Designing a minibinder for ribosomal protein bL9

The binder covers a patch of Cytomitobacter bL9, a protein of the large ribosomal subunit, where short strands and loops lie beside a helix. Exposed valine and leucine side chains offer nonpolar surface, with charged and polar groups around them. The binder, 75 residues long, lays two helices across this patch.

Target sequence: MKKTSHLISVVLKERLRGRGLPGDVVSVKRGYALNFLIPEGRAVMATKPNLEMLEQKRNDWLSIDEKRKAEGKAIKDQIDKITIDIEHNTVDGFRLYGSISSKEIIMQLADKGFAIKKEDIVMKPIKEIGSFTAQIHTYGNQSNITINVKSPEVIE

Starting binder: SPPLPGETPDERRLREMLEAAAMAYKLIVGALARAASSDLSGEEKERELSHARNLMPALGDMLENAVELIERMQQ

Predicted structure:
């Protein structure tokens, strides 16, 4: 039996970055909805009962969204003040041995008191010494942080 | 919704699709009526217009899926 990939319609219960606000009906990949959004309570199938529930609760959901967006603004303002300095071994003084991924940035932010999920950080893997930028999303807000990568200090 | 007596799985899916489409239409019309009202601020009106605009593609998808299901049921 051939399985075809389809988009399905869901009602958002919370803000989904790049897709919509609470109460919006959006089309998403079936697997994303069924294996992630719906089980985590972030969306429901766009059925008649759920669309009726949307109409009854939309104002409440939007009020909660505005409160969470304001909280995210406060976090954004704090993160805007951060520069991350990372030491990483190099192959030749320039190219990194391996690469620096979002996992390392999330750990650095956690050490500074900020819990950032992997889905909320956008960056390319860093493969060389230099200064780079990552986007951090904080529920309806965005911050750009600077990442400075340098070689470990040499003991004299 | 629960299945009706004697309803096939395809008949149930079609009924649910049509019910969802009818509700989406009702919500679109409701949002547009509220946006046309003199009771809302400009920001509130834009929110209602945006809500209606976001529902329109969803309604289109629901109707298109219903047509496709009907065609498959007729084979």

Every structure and every change in binding described here comes from computation, not measurement. Each variant mutates the running best, initially the starting binder, and is compared with it.

1. How is predicted binding affected by mutating Ala20 to Tyr, Met23 to Trp and Asp61 to Arg? Very negatively. Originally, Ala20 rests on the target's Thr47, Met23 lies against its Lys48, Leu51 and Glu52, and Asp61 hydrogen-bonds to its Ser27. The variant cannot be placed reliably on the target. Bulky rings and a reversed charge may disrupt the fit, but no one mutation can be blamed.

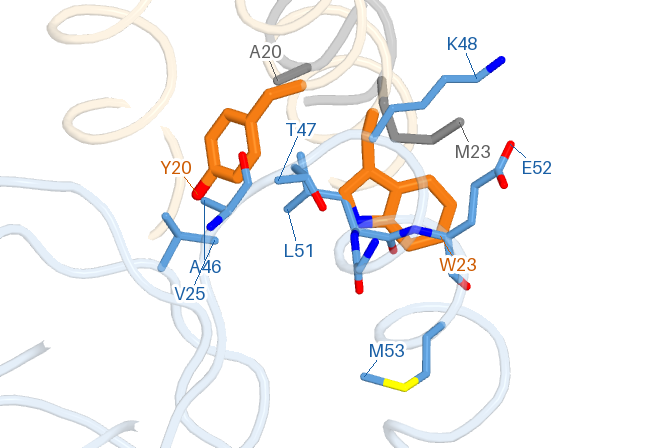
Met23 to Trp and Ala20 to Tyr, laid onto the earlier pose near the target's Thr47, Lys48 and Leu51, with old side chains gray, new ones orange and target residues blue. These views use one predicted model apiece and draw its polar contacts as dashes; only those that persist from model to model count as bonds in the text.

2. Does Asn54 to Thr weaken or strengthen modelled binding? Neither; it holds steady. On the binder's second helix, Asn54 touches and hydrogen-bonds to the target's Asp24. Threonine keeps the touch without the bond, which suggests that this bond contributes little. The running best keeps Asn54.

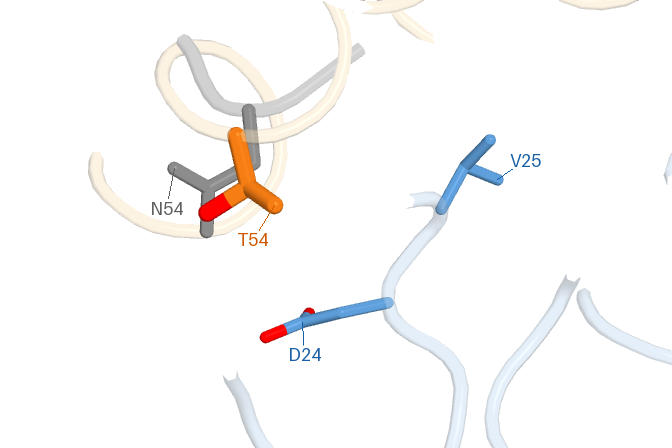
Asn54 to Thr, with the target's Asp24 and Val25.

3. Does the variant with Ala20 to Glu and Ala58 to Ser lose predicted affinity? Yes, it does. The alanines originally meet the target's Thr47 and Val25, respectively. Now the binder sits differently, with Glu20 against the target's Ile8 and Arg30, and Ser58 against its Met45. Larger, more polar side chains may fit the original arrangement poorly, though their effects cannot be separated.

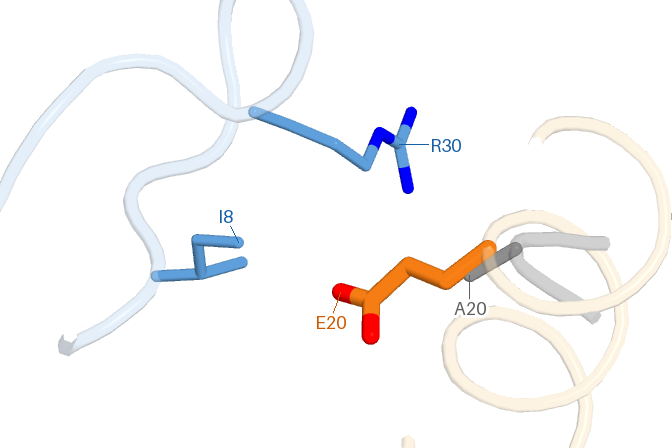
Ala20 to Glu, with the old binder laid onto the new pose, beside the target's Ile8 and Arg30.

4. What does Leu55 to Val do to predicted binding? It improves it. Both side chains contact the target's Val25, on a strand. With valine, the binder's His51 gains a hydrogen bond to the target's Asp24, while its Ala58 and Asp61 settle against the target's Val26 and Ser27. The shorter side chain plausibly lets the second helix sit closer. This variant becomes the running best.

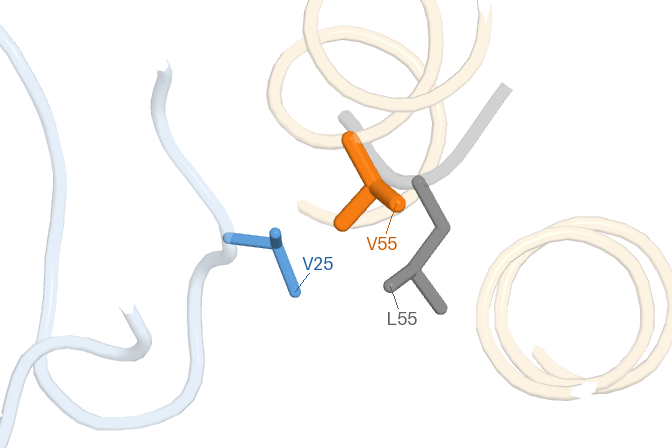
Leu55 to Val, with the target's Val25.

5. Do Leu27 to Ile, Ser38 to Pro and Glu64 to Lys weaken or strengthen binding? Neither, in the prediction. Isoleucine preserves leucine's packing against the target's Leu51 and Glu55, and loop position 38 has no lasting contact either way. Lys64 gives up glutamate's contacts with the target's Met1 and Thr4, and the binder's Asn65 loses hydrogen bonds nearby, at no evident net cost. The mutations are not kept.

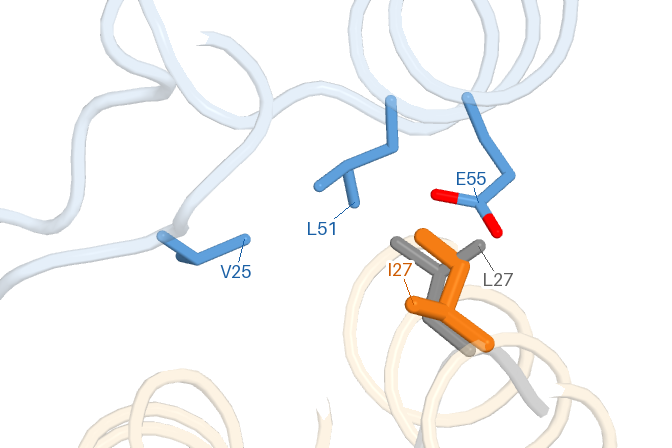
Leu27 to Ile, with the target's Val25, Leu51 and Glu55.

6. Is the Ala24 to Phe variant expected to lose affinity? Yes. On the first helix, Ala24 only grazes the target's Leu51, whereas the ring reaches its Ser9, Val25, Ala46 and Leu51. However, the binder's Glu19, Ala20 and Met23 lose their respective contacts with the target's Lys48, Thr47 and Glu52. The ring seems to prop the helix away, so added packing in one place costs packing in another.

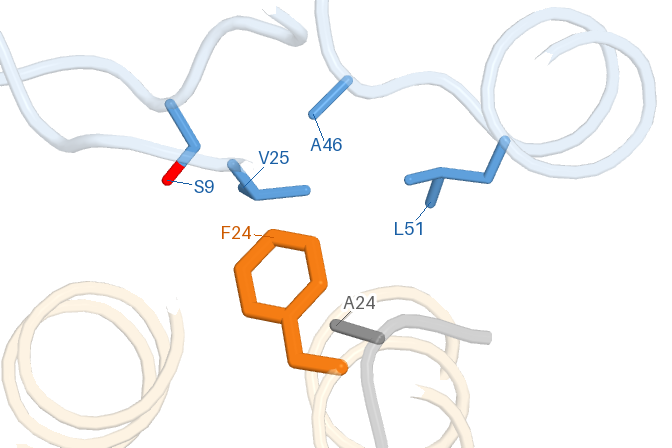
Ala24 to Phe, with the target's Ser9, Val25, Ala46 and Leu51.

7. How does computed binding respond to Val55 to Ile, Asp61 to Gln and Met62 to Gln? Negatively. Ile55 still meets the target's Val25, and Gln62 still meets its Ser9. Gln61 touches the target's Leu7 and Ser27, but lacks aspartate's hydrogen bond to Ser27 and salt bridge to Lys2. The binder's Glu64 and Asn65 also let go of the target's Thr4. Lost polar contacts or extra bulk at position 55 could be responsible.

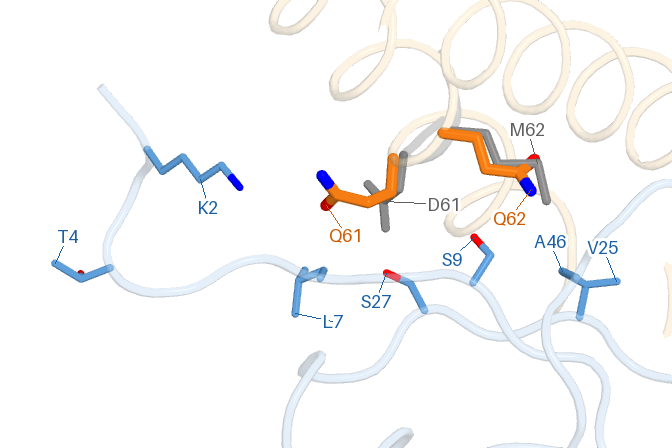
Asp61 to Gln and Met62 to Gln, with target residues including Lys2, Leu7, Ser9 and Ser27.

8. Do Ala58 to Asn and Glu64 to Gln weaken or strengthen predicted binding? They weaken it greatly. In the running best, Ala58 nestles against the target's Val25 and Val26, and Glu64 touches its Met1 and Thr4. No dependable arrangement emerges for the variant. Since an earlier variant tolerates lysine at 64, crowding by asparagine is the likelier cause, though it is not tested alone.

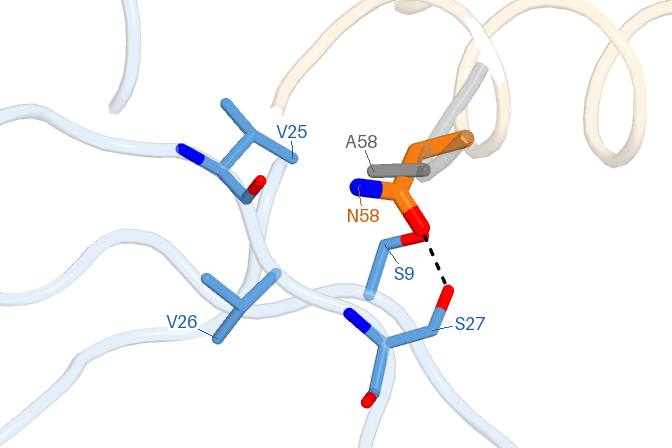
Ala58 to Asn, with the target's Ser9, Val25, Val26 and Ser27.

9. Does the variant with Pro57 to Asn and Ile70 to Ala lose affinity? No, it is predicted to gain. Neither second-helix position makes lasting target contact, before or after. Elsewhere, the binder's Leu27 and Arg47 pick up the target's Leu54 and Leu21, while its Met23 and Asn54 lose packing on the target's Lys48 and Asp24. Removing a proline may steady the helix, but the contacts do not clearly explain the gain. Both mutations enter the running best.

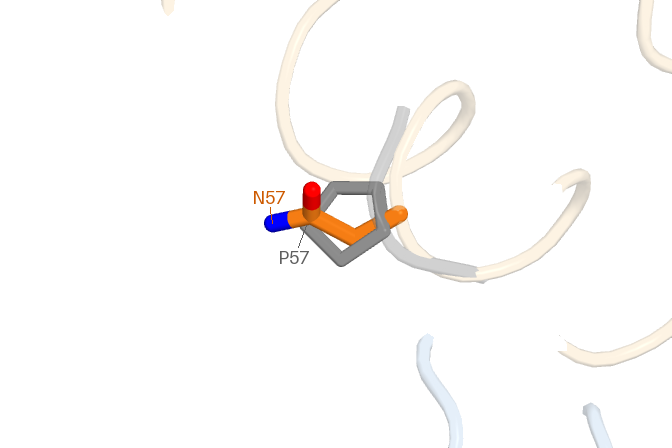
Pro57 to Asn, with no target residue close enough to be drawn.

10. How is modelled binding affected by Met23 to Tyr and Glu68 to Tyr? Hardly at all. Tyr23 keeps methionine's contacts with the target's Leu51 and Glu52, adds its Lys48 and hydrogen-bonds to its Glu55. Position 68 merely brushes the target, at Ser5 before and Thr4 after. There is evidently room for a ring at 23, but the pair brings no clear benefit and is left behind.

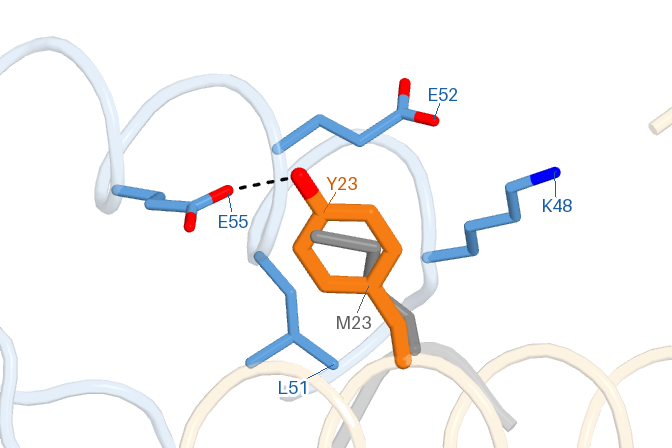
Met23 to Tyr, with the target's Lys48, Leu51, Glu52 and Glu55.

11. Does Asp61 to Gly weaken or strengthen predicted binding? It weakens it. Aspartate touches the target's Thr4 and hydrogen-bonds to its Ser27, and glycine does neither. This single mutation shows that the residue matters, probably because its carboxylate pairs well with the serine hydroxyl. Glycine's flexibility may also loosen the helix.

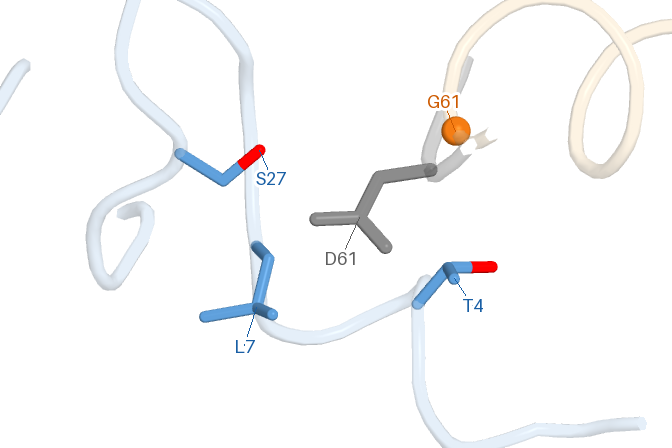
Asp61 to Gly, with the target's Thr4, Leu7 and Ser27.

12. Does the variant with Arg34 to Gln, Ala58 to Gly and Asp61 to Glu lose computed affinity? Yes. Gln34 forfeits a salt bridge to the target's Glu55, though it also removes a positive charge near its Arg58. Gly58 trades packing on the target's Val25 and Val26 for a backbone hydrogen bond to its Ser9. Glu61 touches the target's Leu7 and misses Ser27, hinting that aspartate's length matters as well as its charge. Any of these changes could contribute.

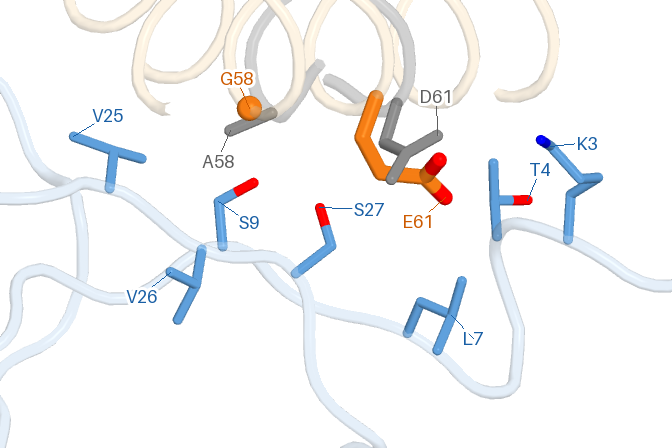
Asp61 to Glu and Ala58 to Gly, with target residues including Leu7, Ser9, Val25 and Ser27.

13. What effect is Glu64 to Asp predicted to have on binding? Essentially none. Glutamate skims the target's Met1, Lys2 and Thr4, while aspartate forms a salt bridge with that lysine. A charge pair at the exposed end of a chain may be worth little, because water competes for both partners. The running best is unchanged.

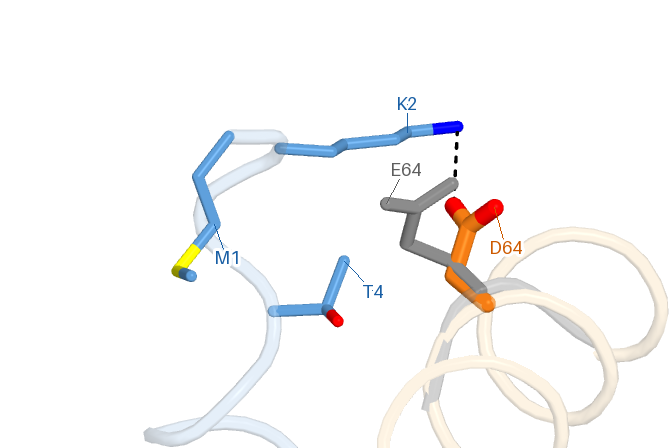
Glu64 to Asp, with the target's Met1, Lys2 and Thr4.

14. Do Leu27 to Ile, Val55 to Ala and Glu64 to Lys weaken or strengthen modelled binding? They strengthen it. Ile27 retains the target's Leu51 and Glu55 but not its Leu54, Ala55 touches its Val25 more lightly than valine does, and Lys64 makes no lasting contact. The binder's His51 and Asn54 gain hydrogen bonds to the target's Glu55 and Arg19 backbone, respectively, while contacts with its Thr4 fade. The mutations at 27 and 64 appear in a neutral variant earlier, which points to Ala55 without isolating it. All three are carried forward.

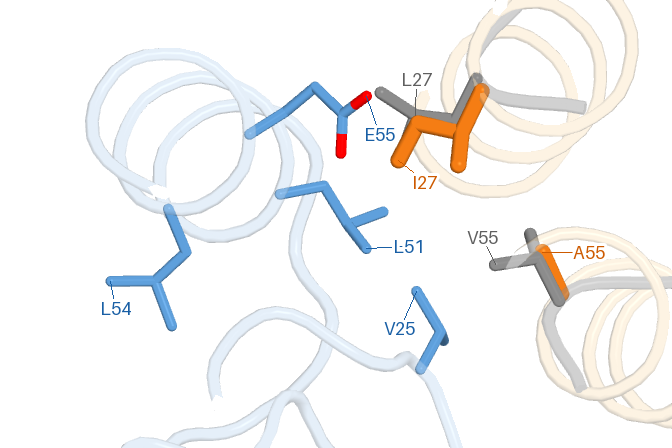
Leu27 to Ile and Val55 to Ala, with the target's Val25, Leu51, Leu54 and Glu55.

15. Does the Ala20 to Gln variant lose predicted affinity? Yes, a great deal. Glutamine keeps alanine's contact with the target's Thr47 and extends to its Ala46, but the binder's Glu19 comes away from the target's Lys48. The contacts change little for so large a loss. Still, the variants with tyrosine or glutamate here also fare poorly, suggesting little room against this target loop.

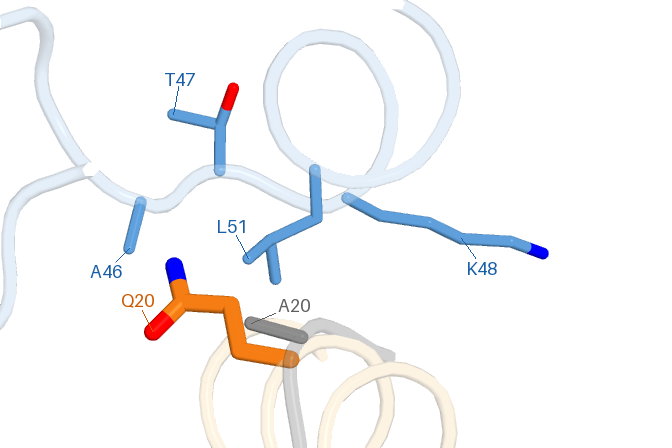
Ala20 to Gln, with the target's Ala46, Thr47, Lys48 and Leu51.

16. How is computed binding affected by Ala58 to Lys and Arg72 to Met? It falls sharply. Ala58 sits on the target's Val25, while Arg72 has no lasting target contact. The variant finds no trustworthy placement. A long, charged side chain pressed against valine is the more plausible culprit, although the change at 72 cannot be excluded.

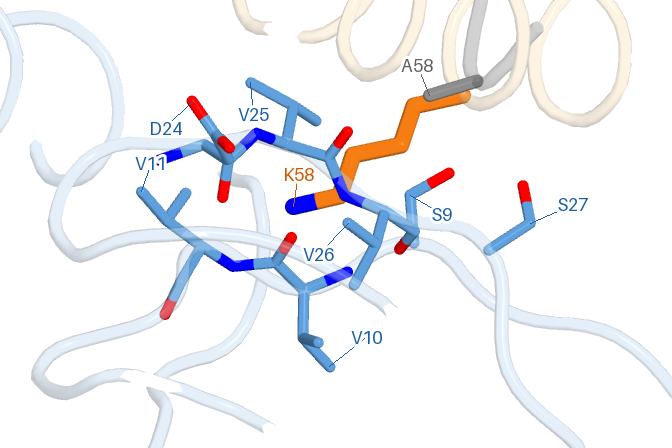
Ala58 to Lys, laid onto the earlier pose near target residues including Ser9, Val25 and Val26.

17. Do Glu48 to Asp and His51 to Arg weaken or strengthen predicted binding? They weaken it. Asp48 preserves the salt bridge to the target's Arg58. Arg51 replaces histidine's hydrogen bonds to the target's Asp24 and Glu55 with salt bridges, and bonds to its Gly23 backbone. Yet it also puts positive charge beside the target's Arg58, where histidine simply packs. That repulsion, or the shorter reach of Asp48, may outweigh the gains.

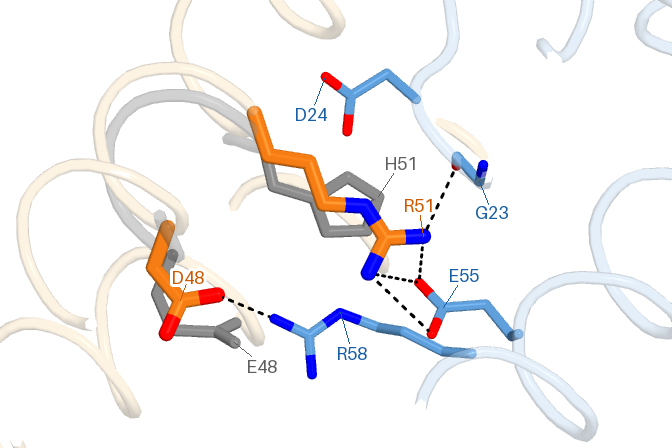
His51 to Arg and Glu48 to Asp, with the target's Gly23, Asp24, Glu55 and Arg58.

18. Is the variant with Ile27 to Met and Ala58 to Gly expected to lose affinity? It is. Methionine keeps isoleucine's contacts with the target's Leu51 and Glu55, but Gly58 only skims its Ser9 and Val25. The binder's Asn54 also loses hold of the target's Arg19 backbone and Val26. Losing alanine's methyl group may cost both packing and helix stability, though methionine could share the blame.

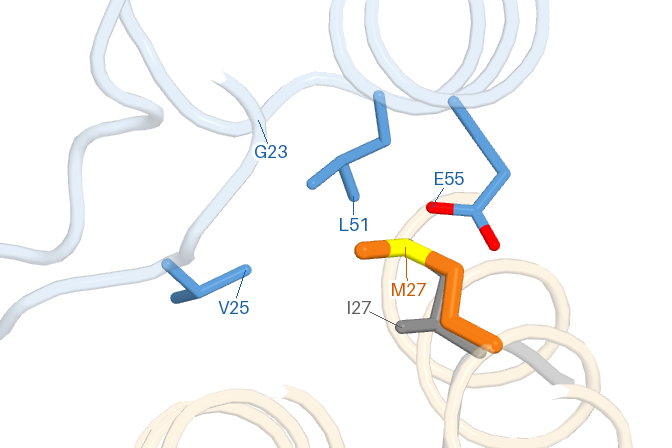
Ile27 to Met, with the target's Gly23, Val25, Leu51 and Glu55.

The best design overall is variant 14, with a confidently modelled interface and far stronger predicted binding than the starting binder. Its net mutations are Leu27 to Ile, Leu55 to Ala, Pro57 to Asn, Glu64 to Lys and Ile70 to Ala.

Final binder: SPPLPGETPDERRLREMLEAAAMAYKIIVGALARAASSDLSGEEKERELSHARNAMNALGDMLKNAVELAERMQQ

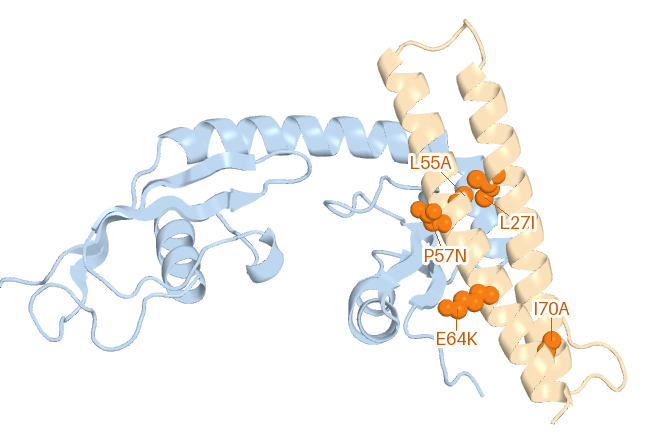
The whole final complex, with the target pale blue, the binder pale orange and side chains that differ from the start as orange spheres.

Against this target, the predictions favor small side chains where the binder's helices come closest. Alanine suits binder position 20, against the target's Thr47, and position 24, near its Leu51. Over the target's Val25, valine or alanine is preferred to leucine at 55. Every variant replacing Ala58 does worse, though always with other mutations present. Binder positions 23 and 27 cover the target's Leu51, where methionine and leucine or isoleucine serve well.

Around this core, the favored design has Asp61 bonding to the target's Ser27, His51 bridging its Asp24 and Glu55, and Arg34 and Glu48 pairing with its Glu55 and Arg58. Of these, only Asp61 is tested alone. Binder positions 54 and 64 appear more forgiving. The predictions argue against bulk at 20, 24 and 58, against glycine at 58 or 61 and, more tentatively, against arginine at 51 or proline at 57. A close fit appears to matter more than extra contacts.